# Antibody Fv replacements against a bacterial BrnT family toxin

Target, BrnT family toxin: MELVFEWDPEKERENIEKHGVDFEAAERIFFDYCRMERYDDDSSEDEDRWQTMGEFDDVLFVVFTERGNAIRIISARIAEPFERRIYYGNSETHGWQRVNP

Starting Fv, heavy chain (HC) and light chain (LC), each numbered sequentially: VH: EVQLQQSGPELVKPGASVKMSCKASGYTFTDYRIHWVKQKPGQGLEWIGFINTYSGKTKYNEKFKGKATLTSDKSSSTAYMELSSLTSKDSAVYYCARSLIYGSELDYWGQGTTLTVSS VL: DVLMTQTPLSLPVSLGDQASISCRSSQSSILKAARQGLEWYLQKPGQSPKLLIYKVSNRFSGVPDRFSGSGSGTDFTLKISRVEAEDLGVYYCFQGGRRQKTFGGGTKLEIK

A model of the two together, with the target as the first chain:
């Protein structure tokens, strides 16, 4: 299945200002073989919200939702040190799951 | 040993409210959400909602918004559910159960609290 | 809304038989984590539910290896290789890895 990506350009502009990461970079981590993802019940208000970590130059932390067959990117940032340790770690902790185990 | 100890059975009149408790022991209370589940006599299970015991954030099944109110007290490691405007349809066994903050599995359950709304 | 359909509603067996219980979700997902948020519970008469299988196929601590879970997409199966008397009760699937959290209707495993 080919992944389709979308986002609000205004949200991307705000994200660049806040975090220095554009959504094209965020899209690229979805093709990281080692990518992790998890569901975040607390952030899910009117729609499901998911979190993912993957590497594109740095390890990025991306928040997204699923809309039909499309992935809608909501925010992206560089992973914090604790998150990077999880990404490079040998076990799935804190709810994270490898997409390709 | 992980335990979720629920408060005793309740017999209440229609129109009243009831607040039941779920006291946790044997683990770090704020590392887990507490979920509540309804089971009418002889029927299946129905998810009501959860509370994130660290942040206090709550989420509800749409069917139970306005009916159930979830709270918790970190200092006593206790979660609470209040049910309001009770009718006979609220008569059921109510369970609490925990999940990891980022998990979905309900790994330990309380013994259940039987609520009887008598007309 | 997400509907979890369990079949059969009642499953009469003889002790020692293999049993198979199906659960179908009305909603699919392209995300592995959404498809992996599926659990199985057993509720014995007079008891609270107990977790058997989490994330589709992982046995919870203390669960005998005669229980196995499988599935993907929208279709999931719980198998019991040799039914014992302690396995009797009502089995529920649960999709909790989404905003809408839904139990299946239940499958009663009982003696013929």
């Amino acid at each position: 299945m080919e992944l389709v990506f979308e986002w609000d350009p205004e949200k991307e502009r705000e994200n660049i200002e806040k975090h220095g990461v554009d959504f094209e970079a965020a899209e690229r981590i979805f093709f990281d073989y080692c990518r992790m993802e998890r569901y975040d019940d607390d952030s899910s208000e009117d729609e499901d919200r998911w979190q993912t970590m993957g590497e594109f130059d740095d390890v990025l932390f991306v928040v997204f939702t699923e809309r039909g067959n499309a992935i809608r990117i909501i925010s992206a940032r560089i992973a914090e040190p604790f998150e990077r340790r999880i990404y490079y770690g040998n076990s799935e902790t804190h709810g994270w799951q490898r997409v390709n185990p | 040993e992980v335990q979720l100890q629920q408060s005793g059975p309740e017999l209440v009149k229609p129109g009243a409210s009831v607040k039941m408790s779920c006291k946790a022991s044997g683990y770090t209370f704020t590392d887990y959400r507490i979920h509540w589940v309804k089971q009418k006599p002889g029927q299946g299970l129905e998810w009501i909602g959860f509370i994130n015991t660290y942040s206090g954030k709550t989420k509800y099944n749409e069917k139970f918004k306005g009916k159930a109110t979830l709270t918790s007290d970190k200092s006593s490691s206790t979660a609470y559910m209040e049910l309001s405007s009770l009718t006979s349809k609220d008569s059921a066994v109510y369970y609490c159960a925990r999940s990891l903050i980022y998990g979905s599995e309900l790994d330990y359950w309380g013994q259940g609290t039987t609520l009887t709304v008598s007309s | 809304d997400v509907l979890m359909t369990q079949t059969p509603l009642s499953l009469p067996v003889s002790l020692g038989d293999q049993a198979s219980i199906s659960c179908r979700s009305s909603q699919s997902s392209i995300l592995k984590a959404a498809r992996q948020g599926l659990e199985w519970y057993l509720q014995k008469p007079g008891q609270s539910p107990k977790l058997l299988i989490y994330k589709v196929s992982n046995r919870f601590s203390g669960v005998p290896d005669r229980f196995s879970g499988s599935g993907s997409g929208t279709d999931f199966t719980l198998k019991i290789s040799r039914v014992e008397a302690e396995d009797l009760g009502v089995y529920y699937c649960f999709q909790g890895g989404r905003r809408q959290k839904t139990f299946g209707g239940g499958t009663k495993l009982e003696i013929k």

All structures and binding outcomes here were predicted by computer, not measured.

## Step 1: HC Y102G

Predicted affinity following HC Y102G decreased relative to the template, the best design so far. In CDR-H3, Y102 had hydrogen-bonded to target R38 and packed against R38 and H94. Glycine gave no reliable pose, probably because it removed the ring and loosened the loop.

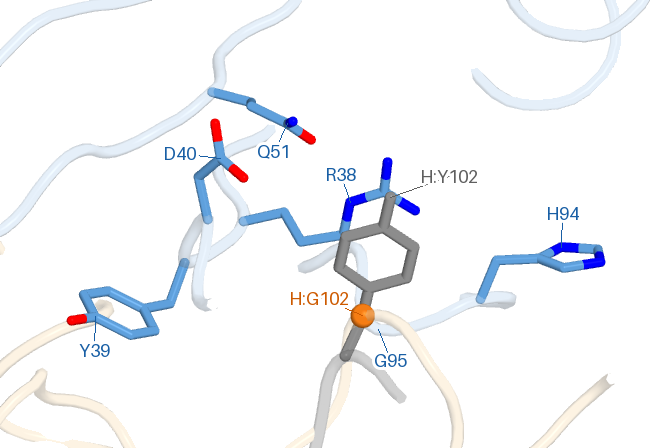
HC Y102G near target R38 and H94, with the old side chain gray, the new residue orange and target residues blue. These views use one predicted model apiece and draw its polar contacts as dashes; a bond that most other predictions lack is treated as absent in the text.

## Step 2: LC R99Q

For LC R99Q, modelled binding worsened sharply. This CDR-L3 arginine had hydrogen-bonded through its backbone to target Y39 and D48, bonded to the D46 backbone, and rested against S44 and D46. Glutamine removed a positive charge beside an acidic loop, but with no dependable pose the cause remained unclear.

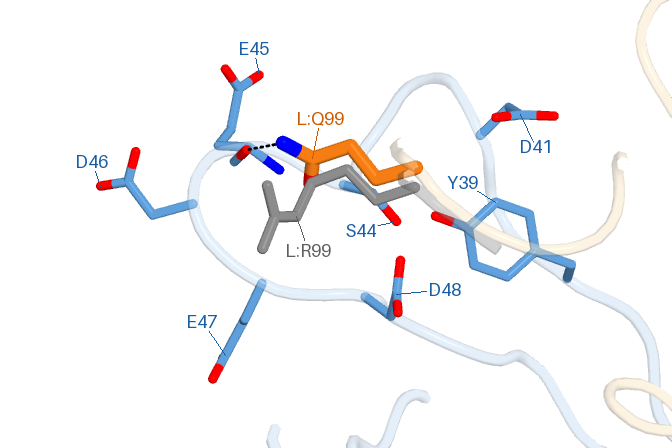
LC R99Q with target Y39, S44, D46 and D48.

## Step 3: HC R33M

With HC R33M in place, predicted binding stayed about level. The CDR-H1 arginine had formed salt bridges with target D41 and D42, which methionine only grazed, while LC K32 gained a backbone hydrogen bond to target E37. The bridges seemed dispensable, perhaps because other binder residues also engaged both aspartates. The template kept arginine.

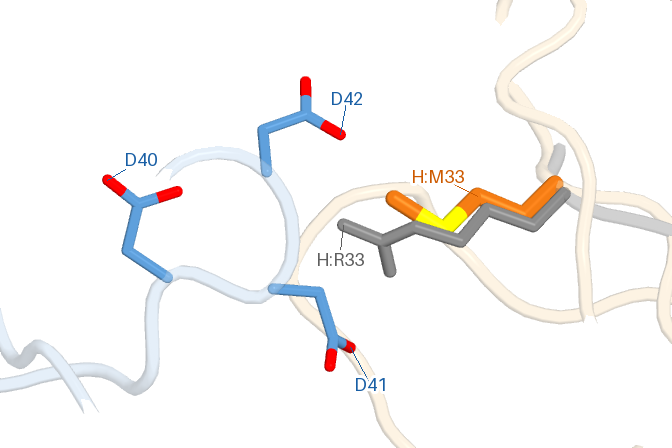
HC R33M beside target D40, D41 and D42.

## Step 4: LC L31T

Computed affinity following LC L31T was roughly maintained. In CDR-L1, leucine had packed against target W50 and F64. Threonine kept both contacts, hydrogen-bonded to W50, and added packing and a backbone bond to E66. Neighbouring contacts shifted, and HC R33 lost its bridge to target D41. The polar gains may merely have offset the losses, and leucine was retained.

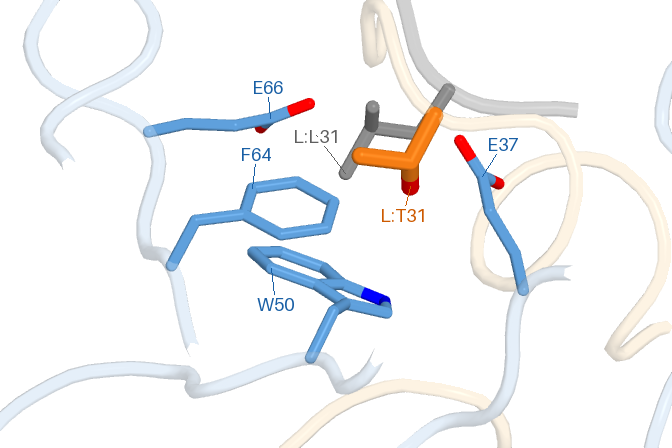
LC L31T with target W50, F64 and E66.

## Step 5: LC R99P

The consequence of LC R99P was much worse predicted binding, and the complex could not be placed with confidence. Arginine's backbone had bonded to target Y39 and D48. Proline lacks an amide hydrogen and restricts the backbone, so it plausibly disrupted this pairing.

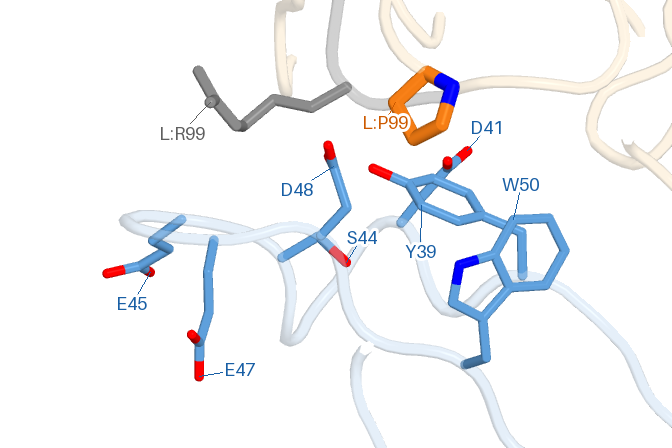
LC R99P near target Y39 and D48.

## Step 6: HC Y102G and LC L31I/R98K

With HC Y102G and LC L31I/R98K in place, modelled binding fell, and no trustworthy pose emerged. In the template, HC Y102 had contacted target R38 and H94, LC L31 had rested on W50 and F64, and LC R98 in CDR-L3 had bridged to D48 and E66. Y102G had already been unfavourable alone, so the two conservative replacements could not be judged.

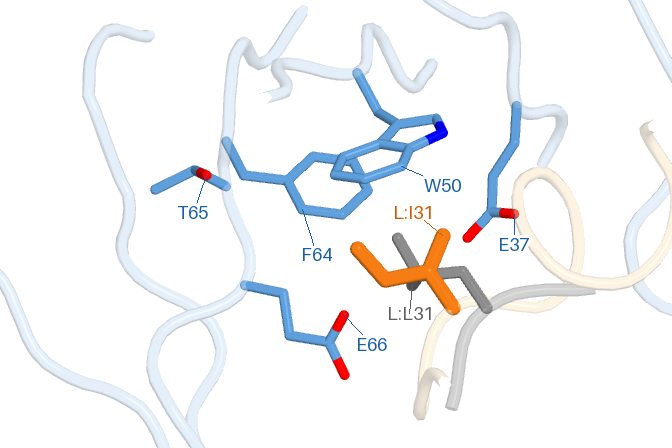
LC L31I with target W50, F64 and E66.

## Step 7: LC K101Y

Predicted affinity following LC K101Y decreased steeply. The CDR-L3 lysine had made a salt bridge with target D41, and the tyrosine variant had no reliable pose. A bulky neutral ring probably suited this acidic site poorly. Unlike HC R33, this partner of D41 appeared hard to spare.

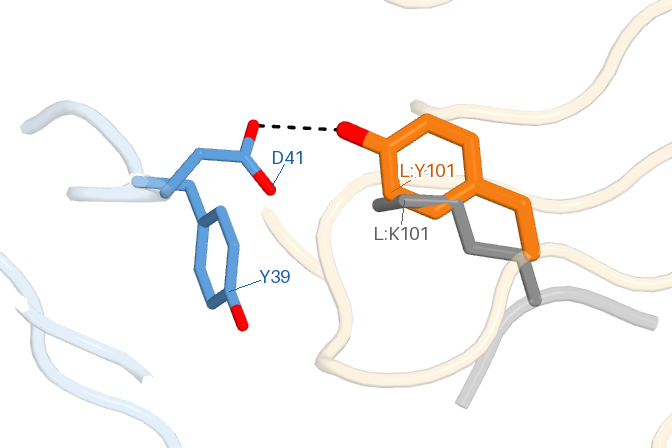
LC K101Y beside target Y39 and D41.

## Step 8: HC I101P

For HC I101P, computed binding improved, and the variant became the template. Neither residue made steady contact with the target from this CDR-H3 position. The one gain was elsewhere, a backbone hydrogen bond from LC K32 to target E37, which had also appeared in steps 3 and 4 without benefit. Proline may have steadied the loop next to HC Y102, but the contacts did not explain the result.

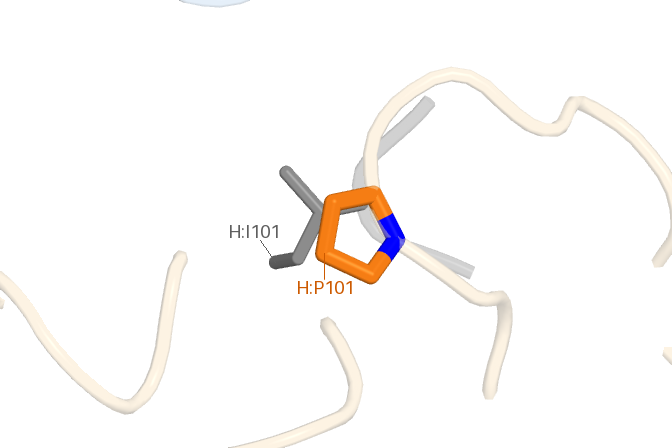
HC I101P, with no target residue close enough to be drawn.

## Step 9: HC Y102F and LC G97M/R99K

With HC Y102F and LC G97M/R99K in place, predicted binding rose, and all three were carried forward. HC F102 packed against target R38 and D40, as tyrosine had in the current template, suggesting that the hydroxyl was unnecessary. In CDR-L3, G97 had only brushed target Y39 and W50, whereas methionine packed against both rings.

LC K99 kept the hydrogen bonds to target Y39, D48 and the E45 and D46 backbones, but lost packing on E45. LC R98 lost its bridge to target D48, while CDR-L1 added contacts with N69 and E37. Methionine's hydrophobic packing was a plausible source of the gain, though no replacement was isolated.

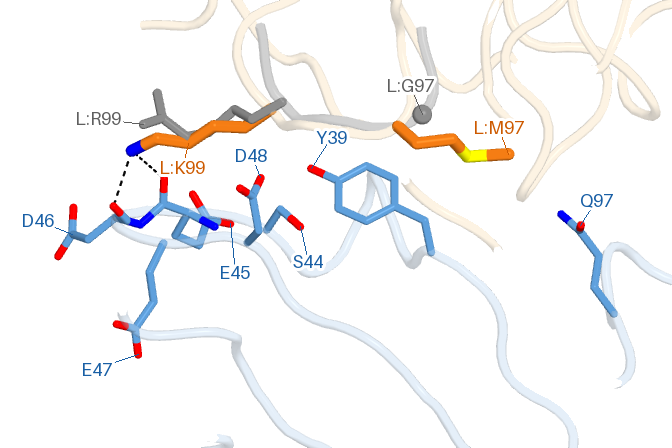
LC G97M/R99K with target Y39, E45, D46 and D48.

## Step 10: LC K99V

Modelled affinity following LC K99V decreased. Valine preserved the backbone bonds to target Y39 and D48 and touched S44, but lost lysine's contacts with E45 and D46. LC R98 regained its bridge to target D48, evidently without compensating. A purely nonpolar side chain may have been a poor match for this polar loop.

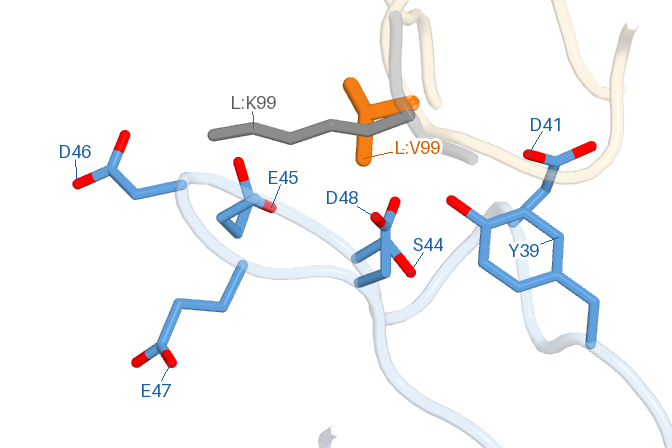
LC K99V with target Y39, S44, E45, D46 and D48.

## Step 11: LC Q36R

For LC Q36R, predicted binding improved, giving a new template. The CDR-L1 glutamine had scarcely reached target Q97, whereas the longer arginine hydrogen-bonded to the backbone of target R98. LC K32 also gained a bond to target N100, and LC K55 in CDR-L2 packed on target Q97, although LC L31 lost contact with E37. Closer engagement of the target's C-terminal tail likely accounted for the gain.

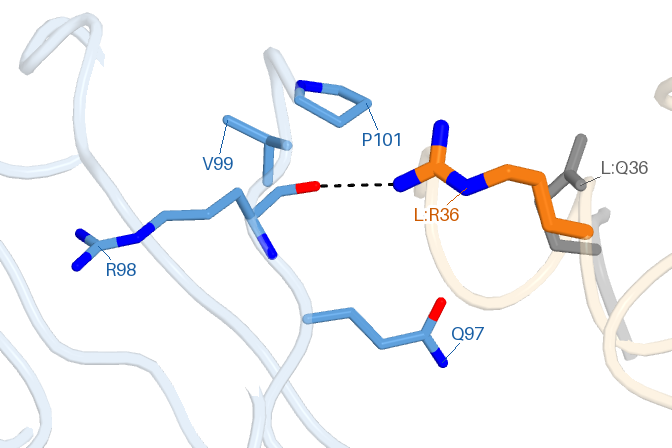
LC Q36R with target Q97, R98, V99 and P101.

## Step 12: LC R36W

With LC R36W in place, computed binding fell. Tryptophan packed against target P101 but gave up the bond to the target R98 backbone, and LC A33 lost contact with target Q97. A flexible hydrogen-bond donor seemed to suit the tail better than a rigid ring, and arginine stayed.

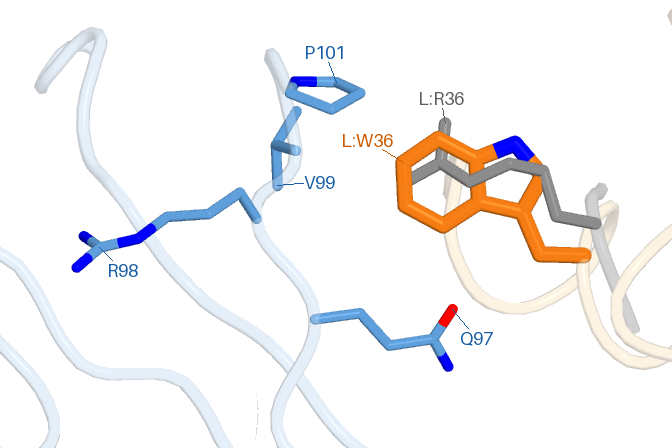
LC R36W with target Q97, R98 and P101.

## Step 13: HC F102L and LC S29H/I30Q

Predicted affinity following HC F102L and LC S29H/I30Q decreased greatly, leaving no credible pose. HC F102 had packed on target R38 and D40. In CDR-L1, S29 and the I30 backbone had hydrogen-bonded to target E66, and I30 had packed against E66, N69 and I71. Losing the ring, enlarging the serine or making the isoleucine polar could each have contributed.

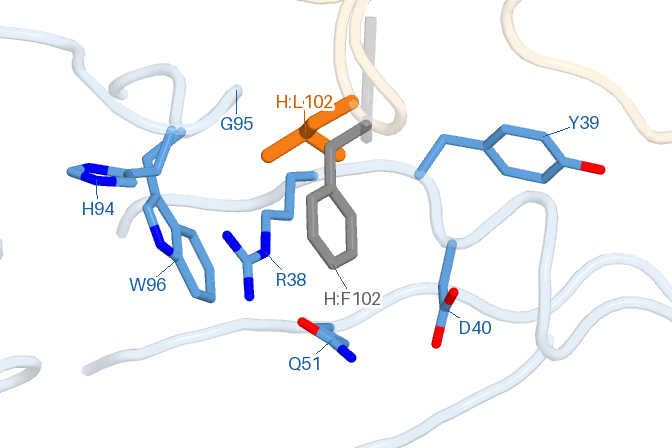
HC F102L laid onto the earlier design's pose, near target R38, D40 and H94.

## Step 14: LC K32P

The consequence of LC K32P was improved modelled binding, and proline entered the template. It kept lysine's packing on target V99 but lost the backbone bond to E37 and the bond to N100. The contacts alone therefore offered no explanation, although proline may have held CDR-L1 in a favourable shape.

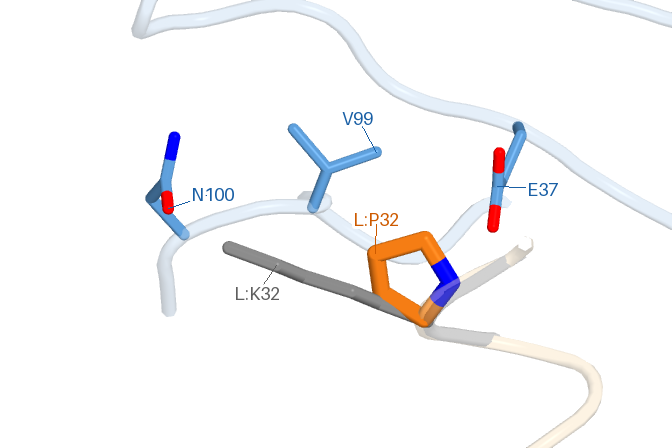
LC K32P with target E37, V99 and N100.

## Step 15: LC G96T

With LC G96T in place, predicted binding fell sharply. The CDR-L3 glycine had lain just within reach of target Y39 and D41, while threonine made no steady contact. LC M97 lost its packing on target Y39 and W50, and LC K99 its bond to the D46 backbone, against one new bond from LC R36 to target Q97. The branched residue probably distorted a loop that depended on glycine's small size or backbone freedom.

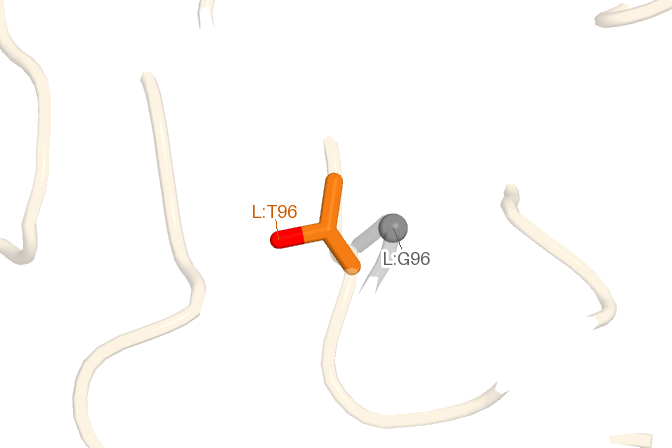
LC G96T, with no target residue near enough to be drawn.

## Step 16: LC K99T

Computed affinity following LC K99T was about maintained, and the template kept lysine. Like valine, threonine retained the backbone bonds to target Y39 and D48 and touched S44, while losing E45 and D46. Its hydroxyl may have suited the polar surroundings better, though the contacts did not distinguish the two and the templates differed. Positive charge thus appeared optional here, leaving the glutamine result unexplained.

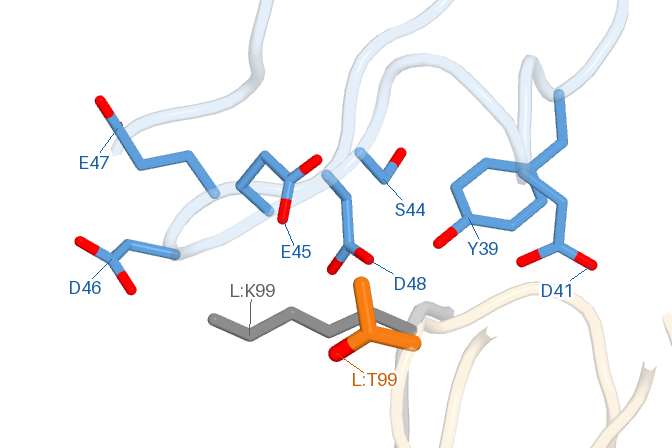
LC K99T with target Y39, S44, D46 and D48.

## Step 17: LC L31P

For LC L31P, predicted binding worsened, so leucine stayed. Proline still packed against target W50 and F64 but no longer against E66. LC S29 also lost its hydrogen bond to target E66, while LC I30 gained contact with A70. Since threonine had been tolerated and had engaged E66, the likely problem was proline's backbone constraint shifting the loop away from that glutamate.

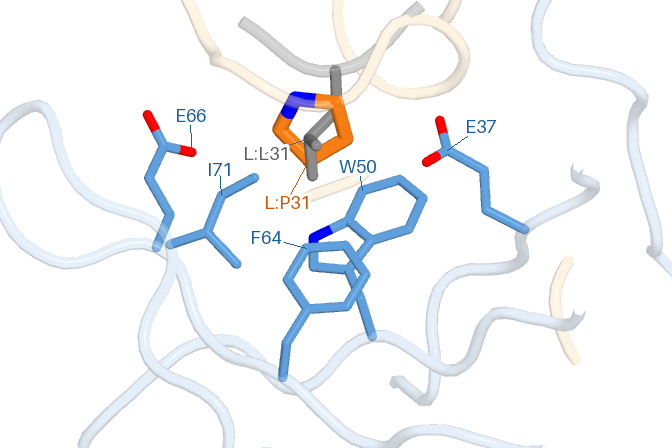
LC L31P with target W50, F64 and E66.

## The final design

The best design came from step 14 and carried HC I101P/Y102F and LC K32P/Q36R/G97M/R99K. It had a confidently modelled interface and was predicted to bind far better than the starting Fv.

Final sequence: VH: EVQLQQSGPELVKPGASVKMSCKASGYTFTDYRIHWVKQKPGQGLEWIGFINTYSGKTKYNEKFKGKATLTSDKSSSTAYMELSSLTSKDSAVYYCARSLPFGSELDYWGQGTTLTVSS VL: DVLMTQTPLSLPVSLGDQASISCRSSQSSILPAARRGLEWYLQKPGQSPKLLIYKVSNRFSGVPDRFSGSGSGTDFTLKISRVEAEDLGVYYCFQGMRKQKTFGGGTKLEIK

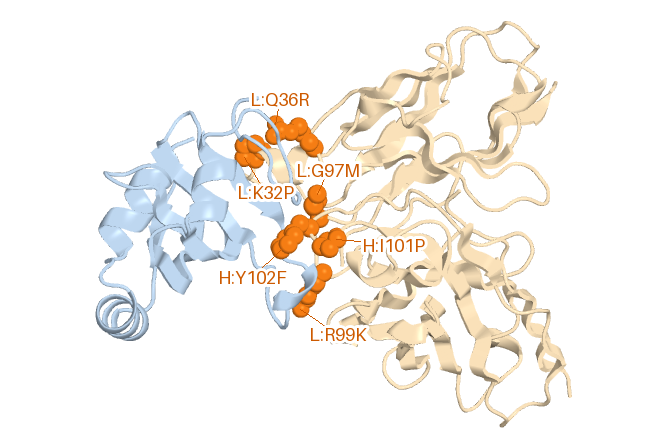
The final complex, with the target pale blue, the binder pale orange and side chains that differ from the start as orange spheres.

## What the predictions favoured against this target

The target's acidic stretch from D41 to D48 was met by basic and polar side chains. The predictions favoured keeping LC K101 against target D41, whereas HC R33 was replaceable. HC F50, N52, K57 and K59 also contacted this stretch but were never varied. LC position 99 bonded through its backbone to target Y39 and D48, and accepted arginine, lysine or threonine.

The target's aromatic Y39, W50 and F64 were covered by hydrophobic LC M97 and L31, with threonine tolerated at 31. Target R38 appeared to suit an aromatic ring at HC 102, and the C-terminal tail an arginine at LC 36. LC S29 and I30 engaged target E66, though their individual importance was unresolved.

Loop shape seemed to matter too, with the predictions favouring proline at HC 101 and LC 32 and glycine at LC 96. They argued against proline at LC 31, glutamine, proline or valine at LC 99, threonine at LC 96, tryptophan at LC 36, tyrosine at LC 101 and glycine at HC 102.